The surface of CHM2A covered by the binder was a long stretch of helices, with leucines, isoleucines, methionines and aromatic residues set among charged and polar side chains. The binder was a 71-residue miniprotein with two helices joined by a loop. All structures and effects on binding described here came from computer models, and none was tested by experiment.

Target sequence: MPLEFLFGRRMTPEEMLRKNQRALNKAMRDLDRERGKMEAQEKKLINDIKKMAKDGQMDAVKVMALDLVRTRRYVKKFIMMRANIQAVSLKIQTLRSVLRYRLRYFPQCSRYA

Starting binder sequence: MSSLAERLRRRGDDDDDDDYEEFEDLYDEIFEILQEIKEIIELLVSGFSDDERDEIMDEIDEFLDNFRSDL

Here is the predicted structure of the unmutated complex.
Amino acid sequence: MPLEFLFGRRMTPEEMLRKNQRALNKAMRDLDRERGKMEAQEKKLINDIKKMAKDGQMDAVKVMALDLVRTRRYVKKFIMMRANIQAVSLKIQTLRSVLRYRLRYFPQCSRYA
Amino acid sequence: MSSLAERLRRRGDDDDDDDYEEFEDLYDEIFEILQEIKEIIELLVSGFSDDERDEIMDEIDEFLDNFRSDL
């Protein structure tokens, strides 16, 4: 008996692609979590600014307004990254299906011309 | 004063560089995953015709370029 079951098999390119797609999906979930944290921070900043303005603490309002601008910029960056990754992930899923079909049914198409 | 937005984009001027390190960490992780996926797909299509291989790899390169340029 070979010892492969002790060390596992070497991954095929398709298995590596599947592993990397799963890692990409986890990264998208991590993006959603971080965006949620930033959006909650944005809401908290807005409420705190309103409270400080009512209390007349305008120096604090100025500082918090700068933080709000930066927070909104990063929320926008997270949204853009998520959309780009979603588009790439869908393209990769399509390519996996095409590759599985082409390599299974038309191996002679891999011949060079 | 329009340069305020440009300074905020640059991160790492004389100010603290760690403000949203999680964004940069996730960006770097995701870009590395995408590069690995590109290499694997390039291997899988290495036996395709030049036209079909180039079409597939050009699509992947375009997405990677958009990912780098837009963020």

In the starting model, the binder's first helix ran from Tyr20 and Phe23, against target Tyr74, to Leu44, against target Pro13 and Leu99. Its second helix returned along target Leu95, Val88 and Met81, with binder Glu52 and Glu59 forming salt bridges to target Arg102 and Lys91. A script chose the mutations, and each trial was made on and compared with the template, meaning the best design up to that point.

Trial 1 combined p.Tyr20Pro and p.Leu26Glu in the first helix, and computed binding went down sharply. Binder Tyr20 had rested against target Met38 and Tyr74, and binder Leu26 against target Asp30 and Leu31, but the variant could not be placed reliably on the target. Proline lacks the amide hydrogen needed for helical hydrogen bonding, and glutamate would bring a negative charge close to target Asp30 and Glu34. Either could have been responsible, and neither was kept.

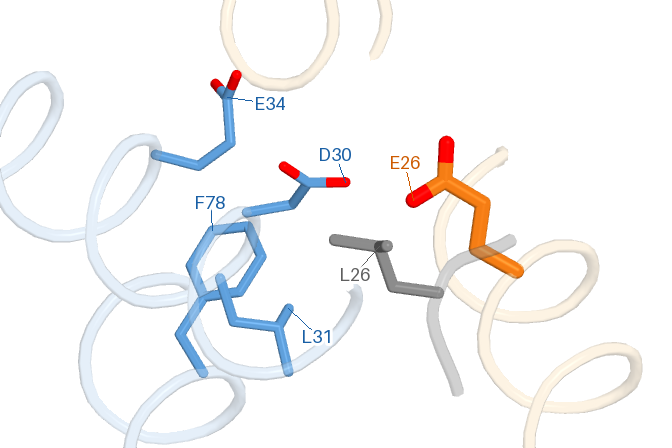
The p.Leu26Glu mutation with target Asp30, Leu31, Glu34 and Phe78, colored as in all close-ups: old side chain gray, new side chain orange and target residues blue. Only one of the repeated predictions is pictured each time, with dashes for its possible hydrogen bonds; some don't hold up in repeat predictions, and the text doesn't count them.

Trial 2 introduced p.Phe63Leu and p.Asp70Leu into the second helix, and predicted affinity was higher. Binder Leu63 kept the phenylalanine's contacts with target Val88 and Lys91. Binder Asp70 had only grazed target Asn84, whereas Leu70 lay against target Met80 and Met81, whose flexible, nonpolar side chains are natural partners for leucine. That new contact was a plausible source of the gain, although the two mutations were not separated and the binder also shifted. The variant became the template.

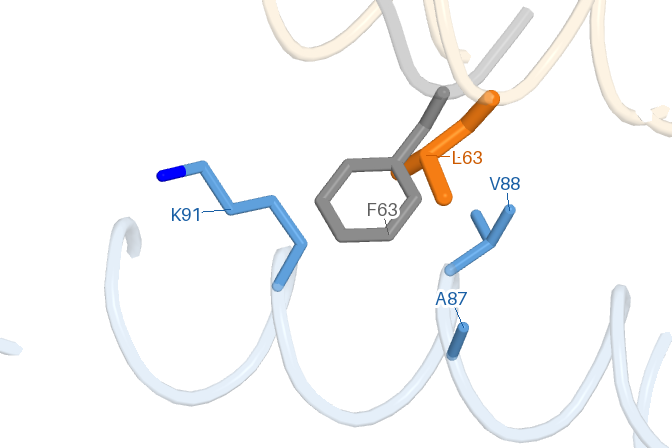
The p.Phe63Leu mutation with target Ala87, Val88 and Lys91.

With p.Leu26Glu and p.Ile40Val in trial 3, the design was a far poorer predicted binder. In the template, binder Leu26 touched target Glu34, and binder Ile40 touched target Pro13, Met16 and Leu17. The variant had no dependable binding position, so its contacts could not be assessed. Valine removed only one carbon, and the recurrence of Glu26 in a large loss made charge repulsion the likelier explanation, without proving it. The template stayed unchanged.

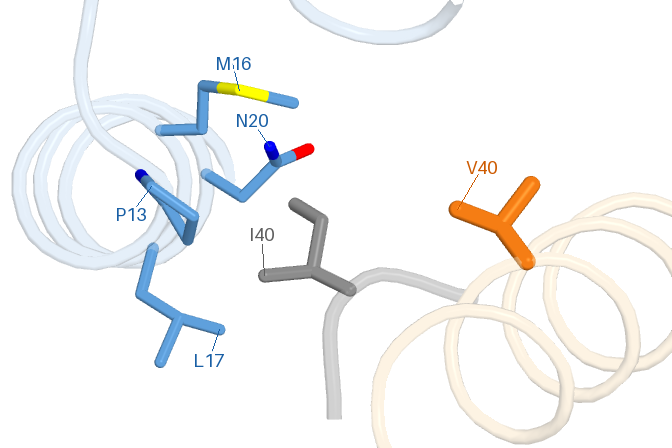
The p.Ile40Val mutation, with the variant overlaid on the earlier design's binding position, beside target Pro13, Met16, Leu17 and Asn20.

Trial 4 paired p.Leu26Asn with p.Leu43Asn and greatly underperformed in silico. Binder Leu26 had contacted target Glu34, and binder Leu43 had just brushed target Pro13; neither asparagine made a lasting contact. The binder moved, and its Glu22, Phe23 and Ile30 lost touch with target Glu34, Tyr74 and Met81, respectively. Because asparagine is uncharged, repulsion could not be the whole story at position 26, and the loss of nonpolar surface may have mattered too. Asparagine also favors helices less than leucine does, which could have affected either site. Both mutations were discarded.

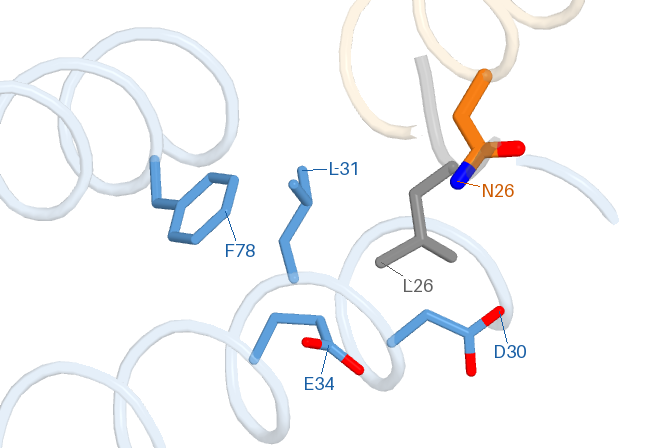
The p.Leu26Asn mutation with target Asp30, Leu31, Glu34 and Phe78.

In trial 5, p.Val45Pro and p.Leu63Glu together were predicted to diminish binding. Binder Val45, near the end of the first helix, had skimmed target Leu99, while the proline met target Cys109. Binder Glu63 still touched target Val88 but lost the leucine's contact with target Lys91, forming no salt bridge despite the opposite charges. As the binder shifted, its Ile30, Leu34 and Phe67 parted from target Met81, Leu24 and Asn84, respectively. A carboxylate against valine or a proline in the helix could each have been costly, and the pair was dropped.

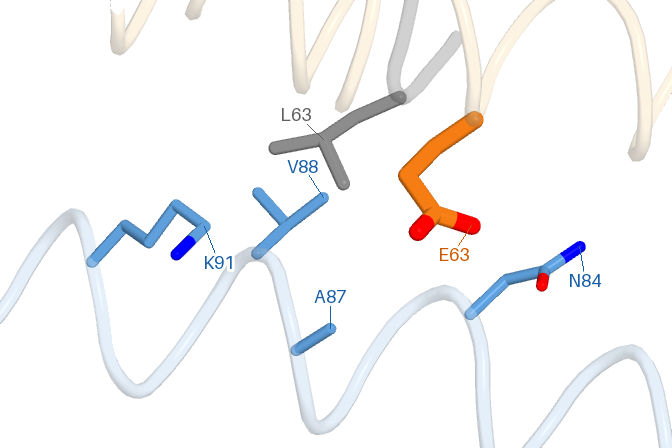
The p.Leu63Glu mutation with target Asn84, Ala87, Val88 and Lys91.

Trial 6 made the single mutation p.Leu63Ile, and computed binding went up. Binder Leu63 had contacted target Val88 and Lys91; the isoleucine lay against target Asn84, Ala87 and Val88. The two residues are isomers, so the gain probably reflected shape, with isoleucine's branch nearer the backbone fitting this patch more closely. Elsewhere, binder Val45 and Phe48 gained contact with target Leu95, and binder Ile60 with target Lys91, while binder Ile30 and Ile56 lost target Met81 and Leu95, respectively. Ile63 was carried forward.

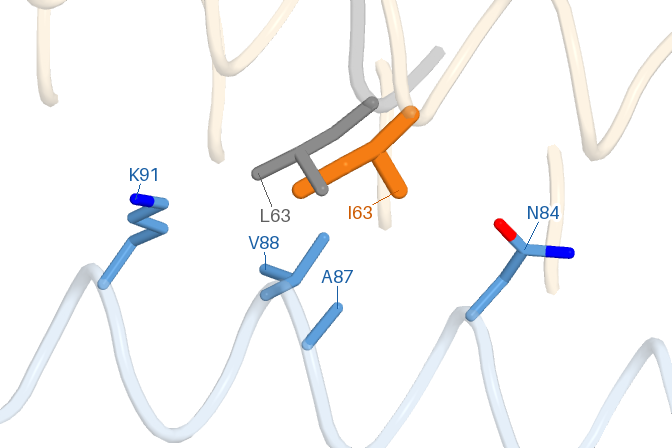
The p.Leu63Ile mutation with target Asn84, Ala87, Val88 and Lys91.

Trial 7 placed p.Lys38Arg and p.Ile40Asp in the first helix, yielding a better predicted binder. Binder position 38 had no persistent target contact with either residue. Binder Ile40 had rested on target Pro13, Met16 and Leu17, whereas Asp40 retained Met16 and formed a hydrogen bond with target Asn20, whose amide is a suitable donor for a carboxylate. The binder shifted, its Leu44 reaching target Met16 and its Ile33 leaving target Asn20, Ala23 and Leu24. The hydrogen bond may have helped offset the lost contacts, but Asp40 was never tested apart from Arg38. Both entered the template.

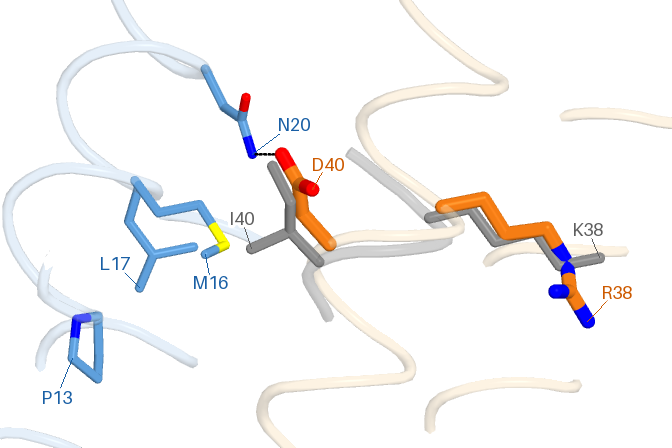
The p.Ile40Asp and p.Lys38Arg mutations with target Pro13, Met16, Leu17 and Asn20.

After p.Asp19Pro and p.Tyr20Glu in trial 8, predicted affinity was about the same. Binder Asp19 had lightly touched target Met38 and Gln41, while the proline sat against target Met38, Arg70 and Tyr74. Binder Glu20 kept the tyrosine's contact with target Tyr74 and added a salt bridge to target Arg70. With a shift of the binder, its Asp18 also paired with that arginine and its Leu26 reached target Phe78. The added contacts brought no clear benefit, perhaps because exposed salt bridges compete with water, and the template was retained.

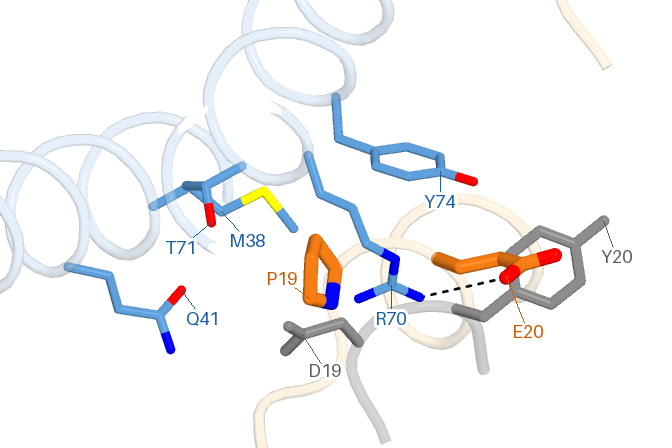
The p.Asp19Pro and p.Tyr20Glu mutations with target Met38, Gln41, Arg70, Thr71 and Tyr74.

Trial 9 tested p.Ile63His alone, and computed binding went down steeply. Binder Ile63 had fitted against target Asn84, Ala87 and Val88, but the histidine held no stable contact, and the binder adopted a different binding mode. Phenylalanine had been accommodated here in the starting design, so the ring's polarity seemed a likelier cause than its bulk. Isoleucine remained in the template.

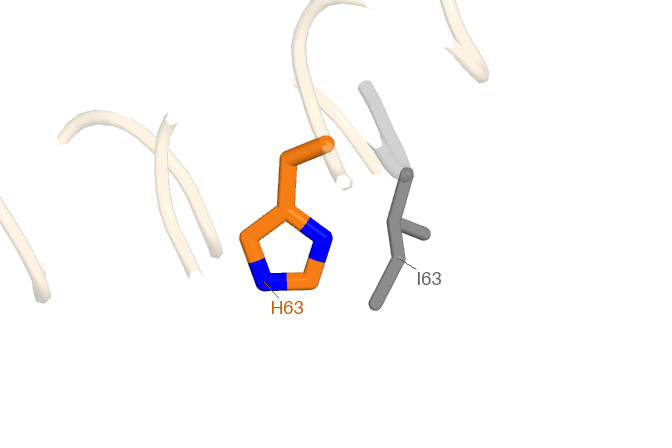
The p.Ile63His mutation, with the old binder overlaid on the new binding position and no target residue near enough to be drawn.

Trial 10 joined p.Asp19Pro to p.Phe48Trp, and the variant performed on a par with the template in silico. Binder Pro19 rested on target Met38, which the aspartate had only grazed. In the binder's loop, Phe48 had contacted target Leu95, Val98, Leu99 and Arg102, and tryptophan kept all but Leu99. Binder Val45 lost target Leu95, and binder Ile60 lost target Lys91. The larger ring appeared to be tolerated without fitting any better, and neither mutation was adopted.

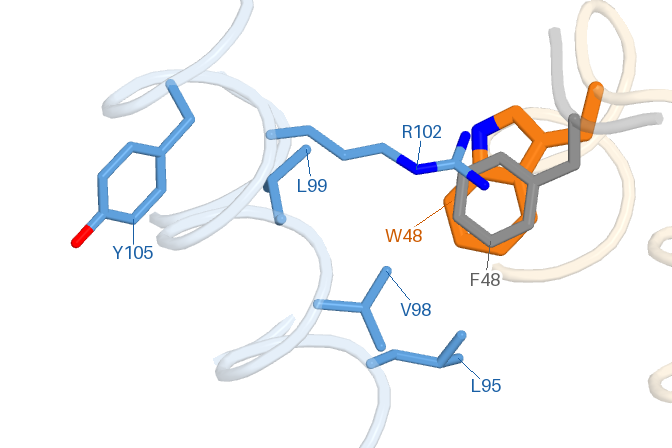
The p.Phe48Trp mutation with target Leu95, Val98, Leu99, Arg102 and Tyr105.

In trial 11, p.Asp19Pro on its own left computed binding essentially unchanged. The aspartate's glancing contacts with target Met38 and Gln41 gave way to a glancing contact with Gln41 alone, while binder Tyr20 gained contact and a hydrogen bond with target Thr71. Position 19 seemed too peripheral to contribute much, and the template kept its aspartate.

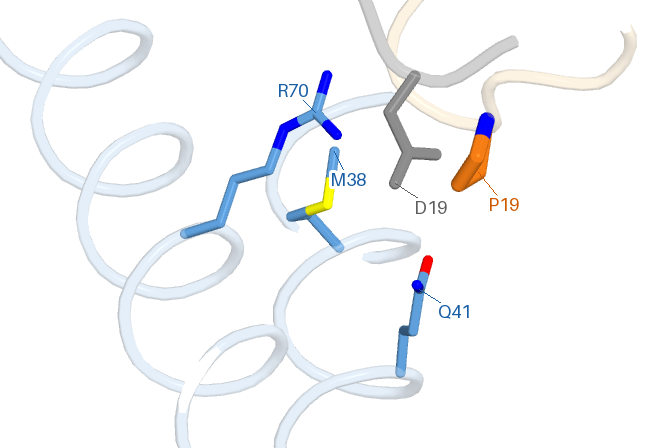
The p.Asp19Pro mutation with target Met38, Gln41 and Arg70.

Trial 12 carried p.Leu4Val and p.Leu44Val and gave a comparable predicted binder. Binder position 4 made no steady contact before or after. Binder Leu44 had sat among target Pro13, Met16, Leu17 and Leu99; valine exchanged Met16 for target Leu95, and binder Asp40 lay more closely against target Asn20. This nonpolar cluster apparently accepted a smaller hydrocarbon side chain. The template was not replaced.

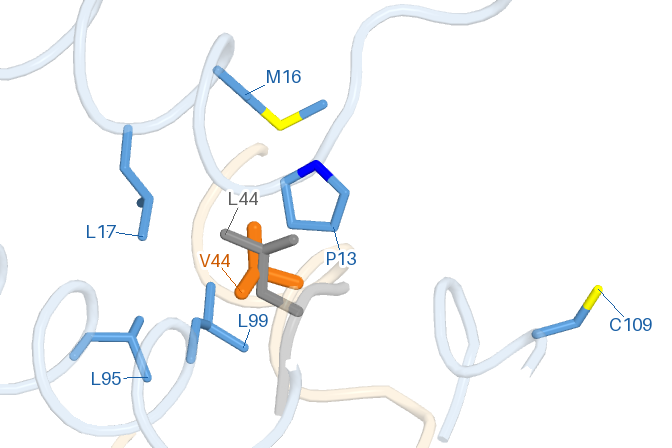
The p.Leu44Val mutation with target Pro13, Met16, Leu17, Leu95, Leu99 and Cys109.

Shortening a side chain with p.Ile30Val in trial 13 had little effect on predicted affinity. Binder Ile30 had touched target Ala27, Leu31 and Ile85, whereas valine reached only Ile85, and binder Asp19 settled against target Met38. The contacts did not explain clearly why the trimming cost so little. Ile30 was retained.

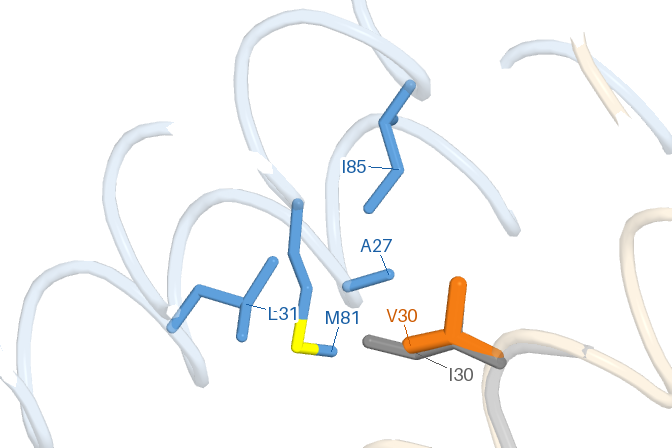
The p.Ile30Val mutation with target Ala27, Leu31, Met81 and Ile85.

Trial 14 combined p.Leu4Val with p.Phe48Trp, and computed binding held roughly level. Binder position 4 again lacked a lasting contact. Binder Trp48 repeated the pattern of trial 10, keeping target Leu95, Val98 and Arg102 but not Leu99, with the same losses at binder Val45 and Ile60. That repetition suggested that the tryptophan caused the rearrangement. Neither mutation was carried forward.

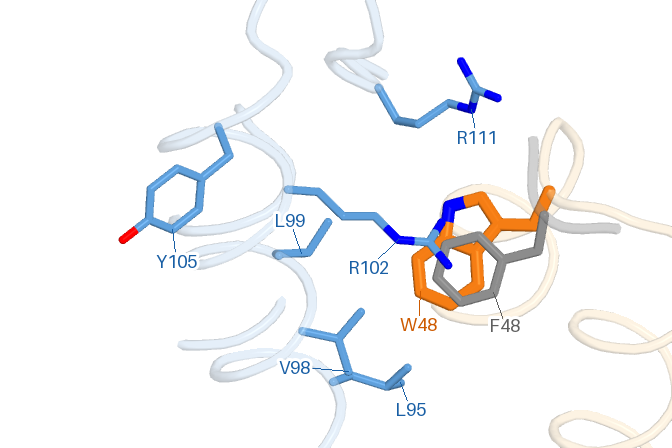
The p.Phe48Trp mutation with target Leu95, Val98, Leu99, Arg102, Tyr105 and Arg111.

In trial 15, p.Tyr20Glu and p.Phe48Trp were predicted neither to boost nor to diminish binding appreciably. Binder Glu20 only brushed target Tyr74, against which the tyrosine had rested, and the salt bridge of trial 8 was absent. Binder Trp48 brought the same contacts and losses as before. Meanwhile, binder Ala5, Leu8 and Asp16 met target Asp59, Ala60 and Arg70, respectively. An aromatic ring at position 20 thus seemed dispensable, although the new contacts may have compensated. The template stood.

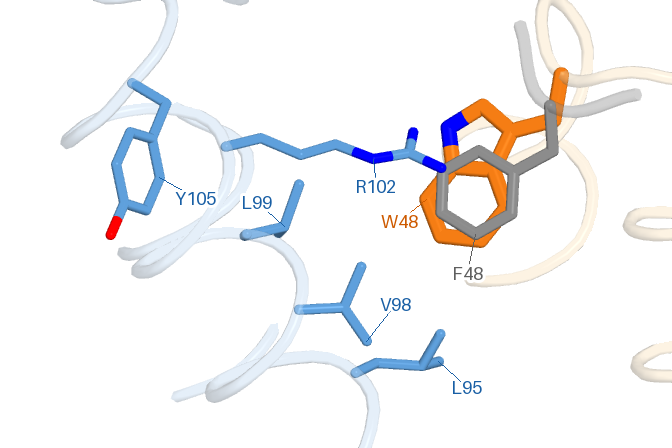
The p.Phe48Trp mutation with target Leu95, Val98, Leu99, Arg102 and Tyr105.

Trial 16 introduced p.Leu26Phe and p.Gly47Pro, and predicted affinity was similar to the template's. Binder Phe26 preserved the leucine's contacts with target Asp30, Leu31 and Glu34 and extended to target Phe78. Binder position 47, in the loop, had no regular target contact as glycine or proline, and binder Leu71 lost a backbone hydrogen bond to target Lys77. Set beside the glutamate and asparagine variants, this result suggested that position 26 needed a nonpolar side chain more than a particular shape. The pair was not kept.

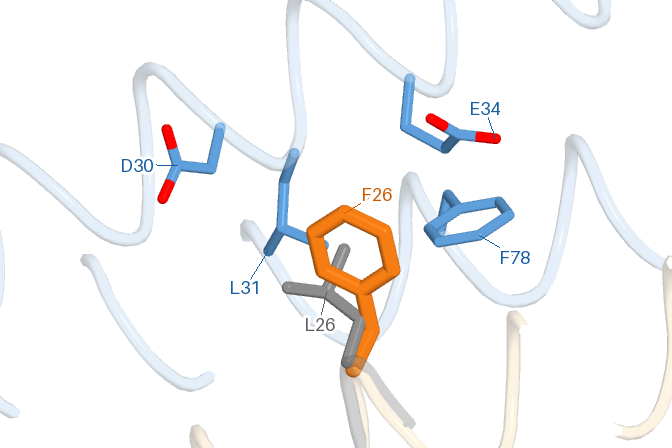
The p.Leu26Phe mutation with target Asp30, Leu31, Glu34 and Phe78.

Trial 17 coupled p.Leu26Phe with p.Leu43Val and roughly matched the template in silico. Binder Phe26 again reached target Phe78, keeping Asp30 and Glu34 but losing Leu31. Binder Leu43 had skimmed target Met16, while valine contacted target Tyr112, and the backbone hydrogen bond from binder Leu71 to target Lys77 again disappeared. These exchanges among nonpolar side chains appeared to balance out, and the template was unchanged.

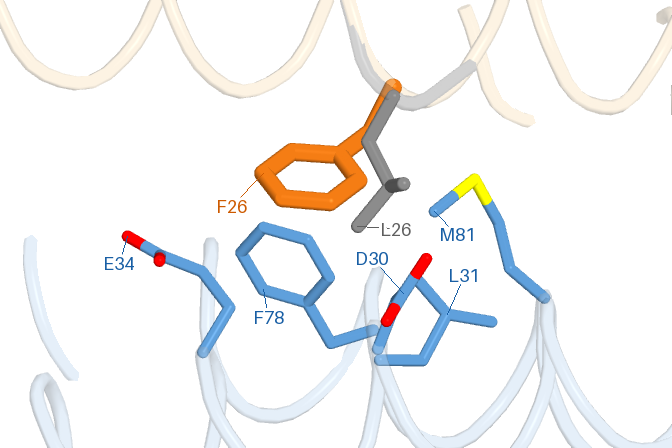
The p.Leu26Phe mutation with target Asp30, Leu31, Glu34, Phe78 and Met81.

The best design overall was the template established in trial 7, which differed from the start by p.Lys38Arg, p.Ile40Asp, p.Phe63Ile and p.Asp70Leu. It was a far better predicted binder than the starting design, and its interface was modeled with confidence.

Final binder sequence: MSSLAERLRRRGDDDDDDDYEEFEDLYDEIFEILQEIREDIELLVSGFSDDERDEIMDEIDEILDNFRSLL

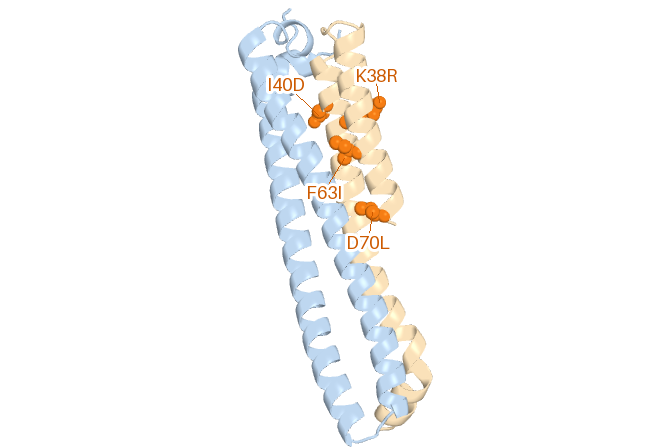
The whole final complex, with the target pale blue, the binder pale orange and the side chains that differ from the start shown as orange spheres.

Against CHM2A, the predictions favored a long nonpolar stripe spread over both binder helices. The clearest preference was at binder position 63, facing target Asn84, Ala87 and Val88, where isoleucine surpassed leucine. Binder position 26 appeared to need a hydrophobic residue, either leucine or phenylalanine, even though target Asp30 and Glu34 lay beside it. Leucine at binder position 70 against target Met80 and Met81, and aspartate at position 40 hydrogen-bonded to target Asn20, were also favored, each as part of a paired change.

The rest of the modeled interface relied on aliphatic residues at binder positions 30 and 44, where valine was tolerated, and on an aromatic ring at position 48 near target Leu95, Val98 and Arg102. Binder Phe23, Ile37 and Phe67, and the salt bridges from binder Glu52 and Glu59 to target Arg102 and Lys91, were present at both start and finish but were never varied. Extra contacts around binder positions 19 and 20 offered no clear predicted gain. Above all, the predictions argued against polar or charged side chains at binder positions 26 and 63: histidine at 63 was enough by itself for a large predicted loss, and every variant with glutamate at either position or asparagine at 26 was a poorer predicted binder.